User: The target is an aryl-alcohol dehydrogenase-like predicted oxidoreductase from Actinomycetes, possibly one domain of it: MRTGKVRYLGVSNYGGWQLMKALAVSDAHNYQRFVSNQIYYSLESRDSEYDLIPASIDQGLGVMVWSPLAGGLLTGKYRRSEKAPEGTRRVDERWQEPPVRDPDRLYDTVEVLVGVAEGRGVSPAQVALAYLLRKPGVTSLVIGARKDDQLADNLGVADLTLNDEEFAALDKISRPELIYPYWHQAHFAVDRLGPGDHALLDQYVAA

The starting antibody Fv, numbered sequentially along its heavy (H:) and light (L:) chains, is: VH: EVQLVESGGGLVQPGGSLRLSCAASGFSLSVRAIHWVRQAPGKGLEWVASIWDIVGLTSYADSVKGRFTISADTSKNTAYLQMNSLRAEDTAVYYCARLFERGKMYWGQGTLVTVSS VL: DIQMTQSPSSLSASVGDRVTITCRASQSGGYPLAWYQQKPGKAPKLLIYSNTKLESGVPSRFSGSRSGTDFTLTISSLQPEDFATYYCQQQNLWNNTFGQGTKVEIK

Predicted complex (target, then binder):
Amino acid sequence: MRTGKVRYLGVSNYGGWQLMKALAVSDAHNYQRFVSNQIYYSLESRDSEYDLIPASIDQGLGVMVWSPLAGGLLTGKYRRSEKAPEGTRRVDERWQEPPVRDPDRLYDTVEVLVGVAEGRGVSPAQVALAYLLRKPGVTSLVIGARKDDQLADNLGVADLTLNDEEFAALDKISRPELIYPYWHQAHFAVDRLGPGDHALLDQYVAA
Amino acid sequence: EVQLVESGGGLVQPGGSLRLSCAASGFSLSVRAIHWVRQAPGKGLEWVASIWDIVGLTSYADSVKGRFTISADTSKNTAYLQMNSLRAEDTAVYYCARLFERGKMYWGQGTLVTVSS
Amino acid sequence: DIQMTQSPSSLSASVGDRVTITCRASQSGGYPLAWYQQKPGKAPKLLIYSNTKLESGVPSRFSGSRSGTDFTLTISSLQPEDFATYYCQQQNLWNNTFGQGTKVEIK
């Protein structure tokens, strides 16, 4: 008798090739496929757009996002003009998240984030979450519970929809540089792209 | 303290040109949207143009599109409104303004532009 | 573009009266609305921002409310210093749309 409980399976923190290998092994052995992929994704770090998000879209996986506010960097409380000098607690001791690779892009992104929030009369955190919920493939966001007053504010994001101009401003200022092979694909192989590839490359392809 | 100071208003003939300045202090002009709003004598407030330099955004009201150009000089922390092909209906007090915090608009004192023969 | 239709264009009222001014947006945009008071020869003064929030130093007799695309400024008990022209403003990053204004005159 083939009876068992249906369960939702997920993975986290895989590379794109490891994700595809795990799915192929499941398919080859008739194992139950996982249905979700939990990833680090934020306006500060969009590296998951290179392969993890395209692969998740291609394979019909749900994308669950952790640290969507980059450990608080995307709340508006950290600003370039208020950054402490070298040797401060923030520089040396506070990173439990992945390192910021491009601080100038981060702080430019934060200024645009704050500007959008000012124009809407909402918090920068709500805008950052609303941005991610508009991105292709994103299913859900995981938000920290120790921020009870921030949690109430963040729940207001369900009523916030960015317009095209707001979304484009955030998308442009936070856009990662393309790396090989994606810059080659964007210029020379556009006619060979599937739906998952378009989630990455449409923002770079000229009309 | 955030301040916006307009200057460059004056009397100009129809078809002439004038450049308004908005000097900002207390914040970096390039990282925020700056707006020009005008009020003709006895009339209501009319948005004219906006610039948000860090994202490369400019926008214009239909009434001034093609005649007015908004720009910014970050080294002087100053926005400009270049007004060309001026018409009598462009006579107004011109304010520059900036959003701050959660939806507050801060205004300068205004500068008068009079377009008359 | 969102248009703001403000009504009435003028009104006369006595000191102590309750005054209501309405702005209607042509479509729902989710953008905050502000209310301004302007006296002759002066720049506009912010009264209400973010639909309902009272600006610092503004008397509590002023209040703002929203129902869908309809926004209301209420003066609960009109004072002599309150006769002025009032404007609503729908705020946006790219543009700002103002109502036509309401002139409040004391009888």

Model: All structures and effects on binding here are computed predictions, not measurements.

User: Is L:Y31→D with L:Q91→N harmful or helpful?

Model: Harmful, the predictions suggest. In CDR-L1, L:Y31 rests against the target's R120 and hydrogen-bonds to its N163. Aspartate does neither and puts a negative charge near the target's E166, a plausible cost. L:Q91 only grazes G119, and asparagine makes no lasting contact. The starting design remains the template for the next variant.

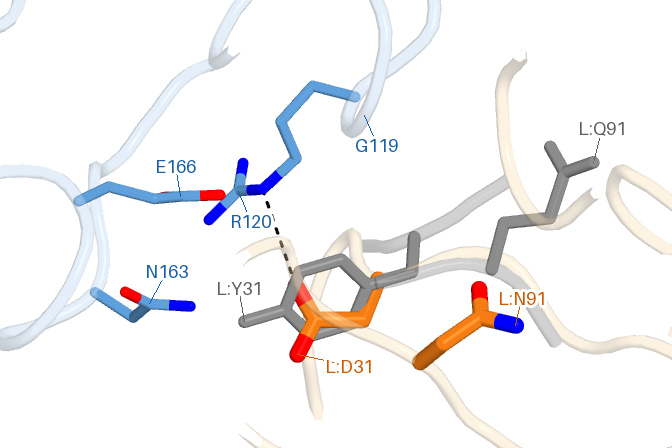
L:Y31→D and L:Q91→N near G119, R120, N163 and E166, with old side chains gray, new ones orange and target residues blue. Throughout, dashed lines are the polar contacts of just the one model drawn; the text follows the consensus of the predictions, so the two can differ.

User: Say whether H:R98→H with L:Y31→N hurts or helps.

Model: It hurts predicted binding, and the variant has no reliable placement on the target. H:R98, in CDR-H3, lies at the edge of E118. Losing its charge or the tyrosine's packing could be responsible. The template stands.

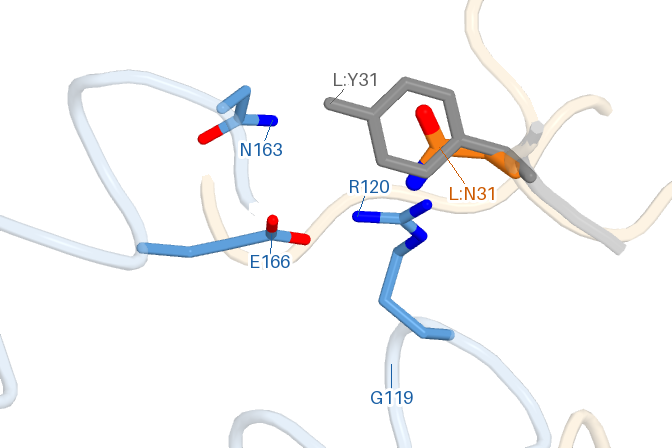
L:Y31→N near G119, R120, N163 and E166.

User: Does L:W94→F bind more tightly or more loosely than the template?

Model: More tightly, as modelled, so it becomes the template. In CDR-L3, tryptophan lies against E165, while phenylalanine touches both E165 and E166. The smaller ring seems to fit this helix better. Elsewhere, H:I54 gains contact with I173, and H:R102 stops packing against G121.

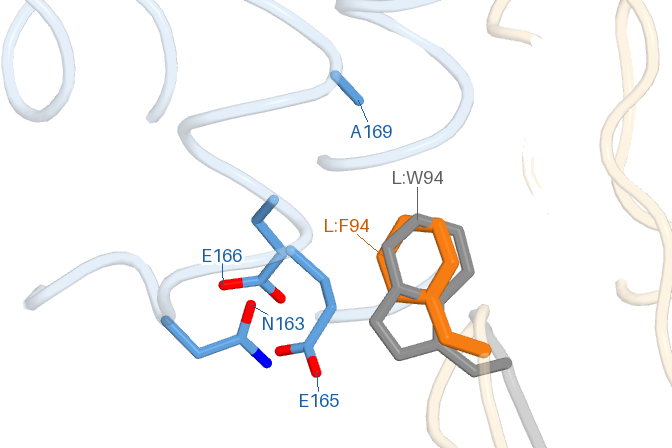
L:W94→F near N163, E165, E166 and A169.

User: Is L:G29→D harmful or helpful?

Model: Neither, by prediction. This CDR-L1 position hydrogen-bonds to R120 through its backbone, which aspartate does equally well. L:Y31 picks up contact with E166, to no evident benefit. The glycine stays.

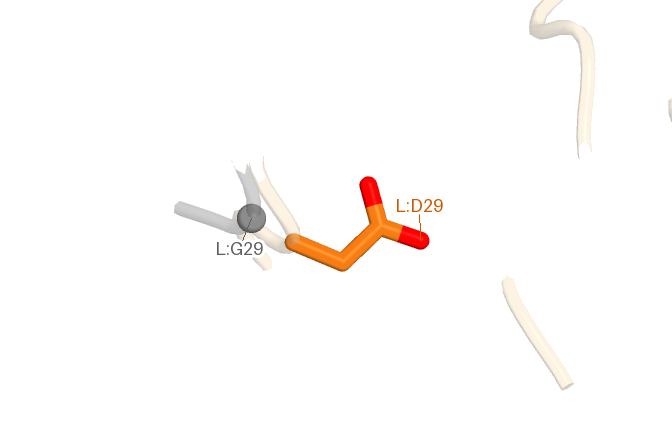
L:G29→D, with no target residue close enough to be drawn.

User: Do H:R32→Q, H:V55→W and H:F100→W together hurt or help?

Model: They hurt predicted binding badly, leaving no trustworthy pose, and are dropped. H:R32, in CDR-H1, forms salt bridges with E111 and E118 despite the target's R79 nearby, and neutral glutamine cannot do that. H:V55, in CDR-H2, nestles against V112 and A169, where tryptophan may be too large. H:F100 only brushes E118. The blame cannot be divided.

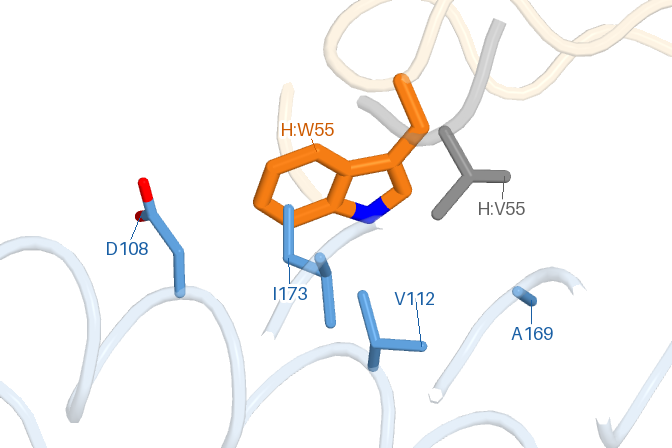
H:V55→W near D108, V112, A169 and I173, with the variant laid onto the earlier design's pose.

User: Is binding tighter or looser with H:R32→S and H:I54→L?

Model: Looser, according to the prediction, so the template is unchanged. Leucine keeps the isoleucine's CDR-H2 contacts with D108 and I173 and adds V112. Serine holds no stable contact with the target, making the lost salt bridges the likelier cause.

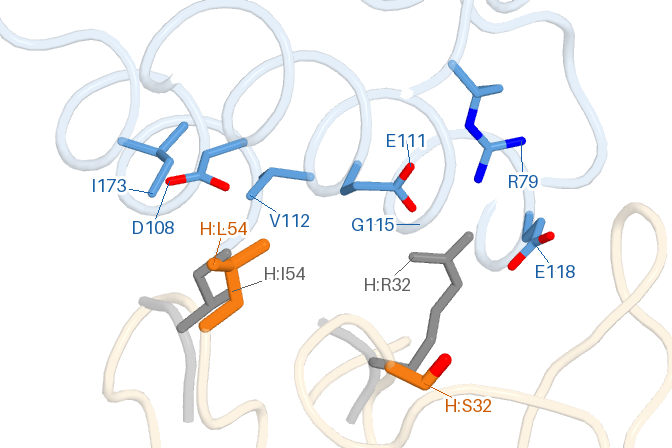
H:I54→L and H:R32→S near R79, D108, E111, V112, G115, E118 and I173.

User: Is H:V55→M with L:G29→Q harmful or helpful?

Model: Very harmful in the prediction, which yields no dependable pose. Since L:G29 tolerates aspartate, suspicion leans toward methionine, which may be too long for the valine's place beside V112 and A169. Neither replacement is kept.

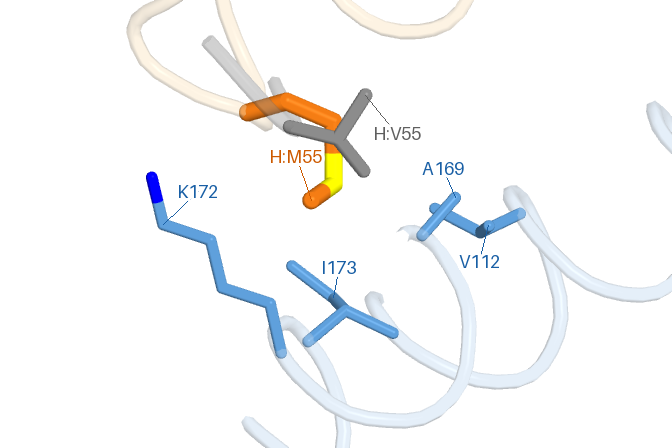
H:V55→M near V112, A169, K172 and I173.

User: Say whether H:R32→Y with L:G30→P hurts or helps.

Model: It hurts greatly, as computed, and the placement becomes uncertain. Tyrosine has no positive charge for E111 and E118. Proline could also distort CDR-L1, where glycine skims R120. The template keeps both original residues.

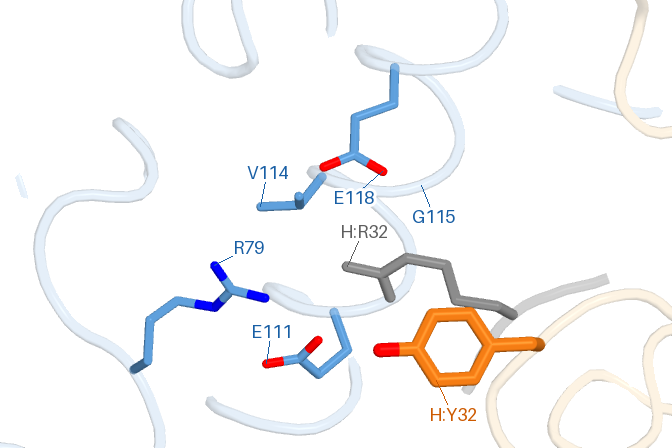
H:R32→Y near R79, E111, V114, G115 and E118.

User: Do H:I54→V and L:P32→S tighten or loosen binding?

Model: They are predicted to loosen it sharply, with no credible pose, and are discarded. Valine has less reach toward D108 and I173. Serine removes the rigid CDR-L1 ring that sits against G119 and R120. Either loss could matter.

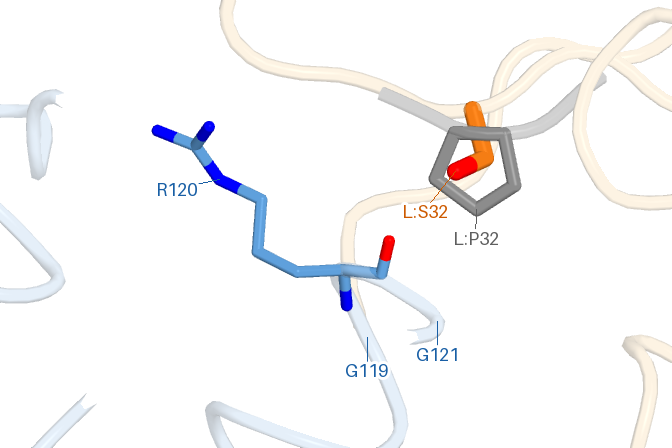
L:P32→S near G119, R120 and G121, with the variant laid onto the earlier design's pose.

User: Is H:R32→L with L:Y31→M harmful or helpful?

Model: Severely harmful, the modelling suggests, and no pose can be trusted. Leucine cannot pair with the glutamates, and methionine lacks the hydroxyl that tyrosine can offer N163. Hydrophobic bulk alone seems insufficient for this pair of positions. The template stays.

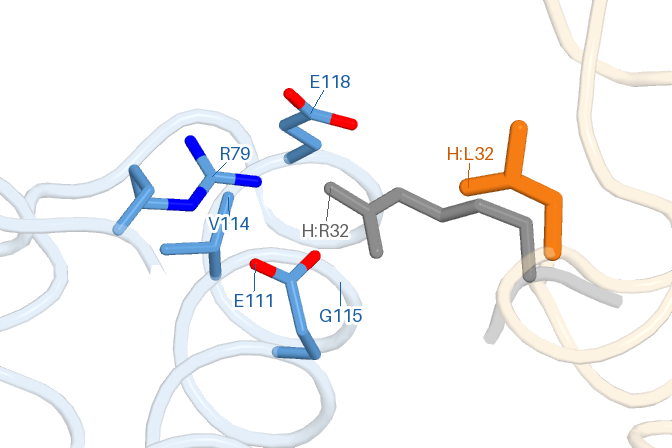
H:R32→L near R79, E111, V114, G115 and E118.

User: Does H:F100→L with L:L93→V hurt or help?

Model: It helps predicted binding, and both replacements enter the template. In CDR-H3, leucine grazes E118 just as phenylalanine does. In CDR-L3, valine trades packing against V116 and G119 for light touches on G115 and G119. H:I54 gains V112 while H:R32 loses G115. These contacts do not explain the improvement.

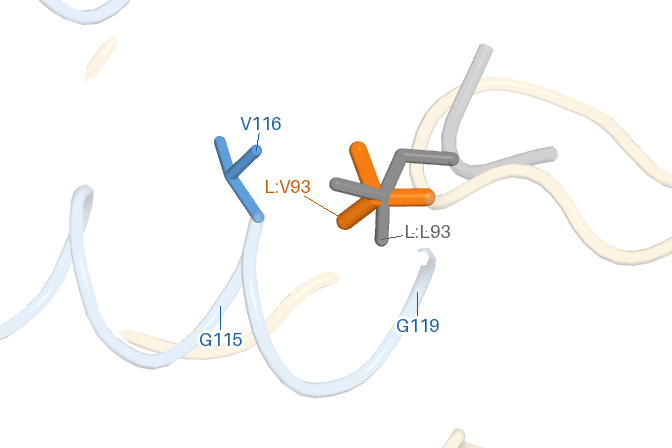
L:L93→V near G115, V116 and G119.

User: Does the variant with H:V31→L and H:L99→F bind more tightly or more loosely?

Model: More tightly, by prediction, and it becomes the template. Either residue at H:31, in CDR-H1, rests on E111. In CDR-H3, phenylalanine lies against E118 and G119, which leucine hardly reaches. Glycine leaves the helix surface open, which may suit a flat ring, though the two replacements are not tested apart.

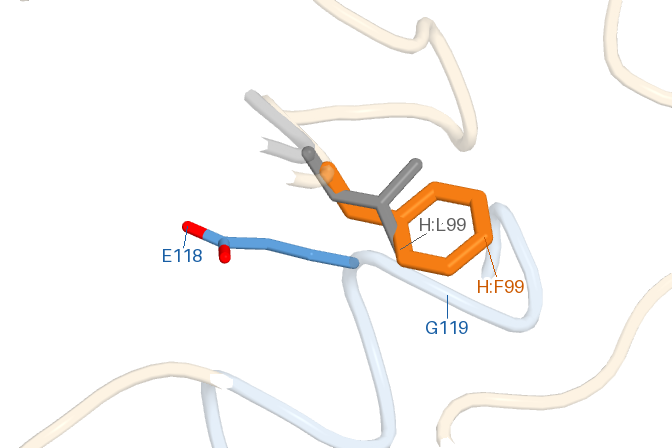
H:L99→F near E118 and G119.

User: Is L:G30→S harmful or helpful?

Model: Neither, as modelled. In this template the glycine's backbone hydrogen-bonds to R120. Serine also bonds to R120, while the neighboring L:G29 loses its bond, which looks like an even exchange. Serine is not adopted.

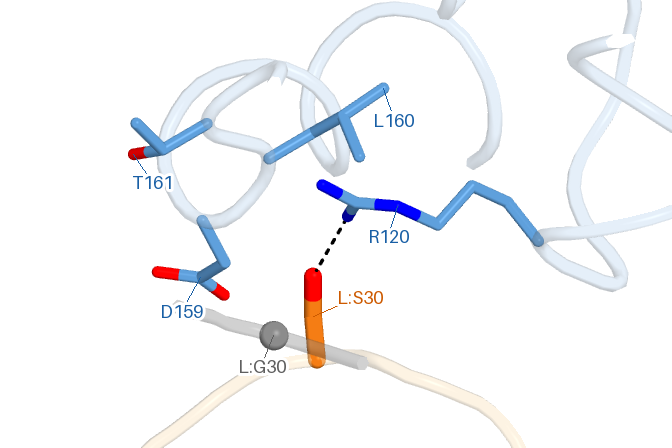
L:G30→S near R120, D159, L160 and T161.

User: Say whether H:R32→G, L:V93→S and L:F94→W together hurt or help.

Model: They hurt heavily in the prediction and are rejected. Glycine gives up the salt bridges to E111 and E118, and H:R98 also loses one it now makes with E118. Tryptophan keeps E165 but lacks the phenylalanine's current contact with A169. Serine's new hydrogen bond to E166 apparently cannot compensate.

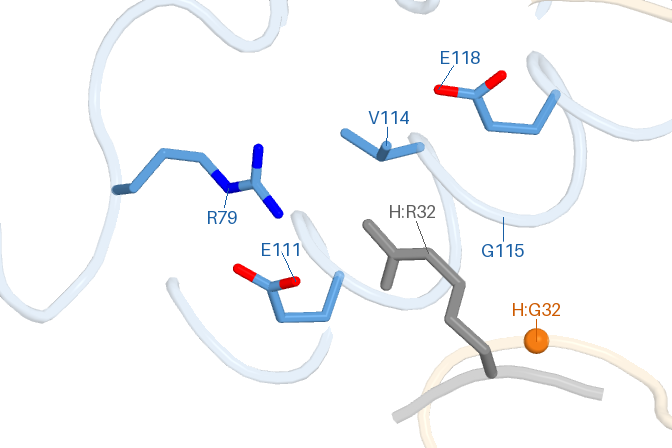
H:R32→G near R79, E111, V114, G115 and E118.

User: Is binding tighter or looser with H:D53→R, H:R102→G and L:G30→N?

Model: Tighter, as computed, and all three are carried forward. Neither residue at H:53, in CDR-H2, holds a target contact, and H:102, in CDR-H3, is marginal before and after. Asparagine keeps the backbone bond to R120 and adds a hydrogen bond to the backbone of D159. That may contribute, but it is not isolated, and some heavy-chain contacts disappear.

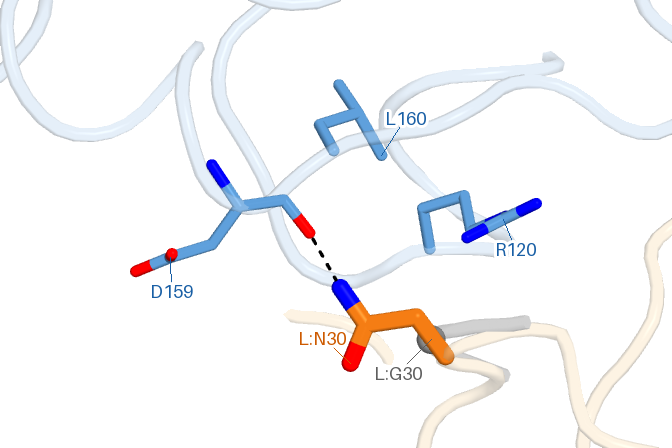
L:G30→N near R120, D159 and L160.

User: Is H:F99→R with L:Y31→P harmful or helpful?

Model: Harmful to predicted binding, so the template stands. Arginine keeps G119 but loses the packing on E118 and forms no salt bridge there. Proline only grazes R120 and gives up N163. L:N92 now bonds to N163, seemingly without making up for the two aromatic rings.

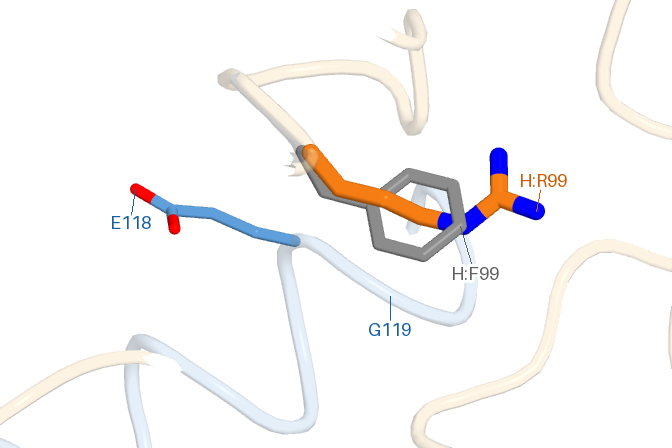
H:F99→R near E118 and G119.

User: Which design is best overall, and what does this target want?

Model: The best carries H:V31→L, H:D53→R, H:L99→F, H:F100→L, H:R102→G, L:G30→N, L:L93→V and L:W94→F. It is predicted to bind far better than the start, with a confidently modelled interface: VH: EVQLVESGGGLVQPGGSLRLSCAASGFSLSLRAIHWVRQAPGKGLEWVASIWRIVGLTSYADSVKGRFTISADTSKNTAYLQMNSLRAEDTAVYYCARFLEGGKMYWGQGTLVTVSS VL: DIQMTQSPSSLSASVGDRVTITCRASQSGNYPLAWYQQKPGKAPKLLIYSNTKLESGVPSRFSGSRSGTDFTLTISSLQPEDFATYYCQQQNVFNNTFGQGTKVEIK

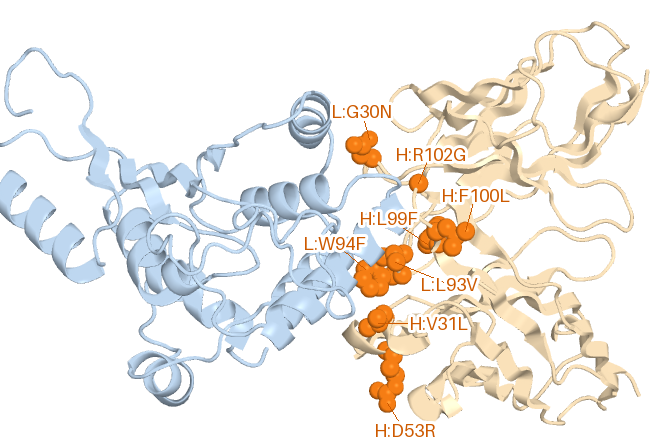
The whole final complex, with the target pale blue, the binder pale orange and side chains that differ from the start as orange spheres.

The predictions favor a binder that covers the target's helical stretches D108 to R120 and E165 to I173. They favor arginine at H:32 to bridge E111 and E118, supported by H:R98 and the backbone of H:G103 at E118. Around V112, V116 and A169 they favor hydrophobic packing from H:W52 and a compact H:V55, with H:I54 alongside on D108.

Phenylalanine appears to suit H:99, over E118 and G119, and outdoes tryptophan at L:94, beside E165 and E166. Around R120, the favored design uses L:Y31 and L:P32 for packing, with hydrogen bonds from L:Y31 to N163 and from L:N30 to D159.

The predictions argue against removing H:R32 or L:Y31, enlarging H:V55, or placing an acid at L:31 near E166. Those replacements all come in combinations, so each warning is an inference.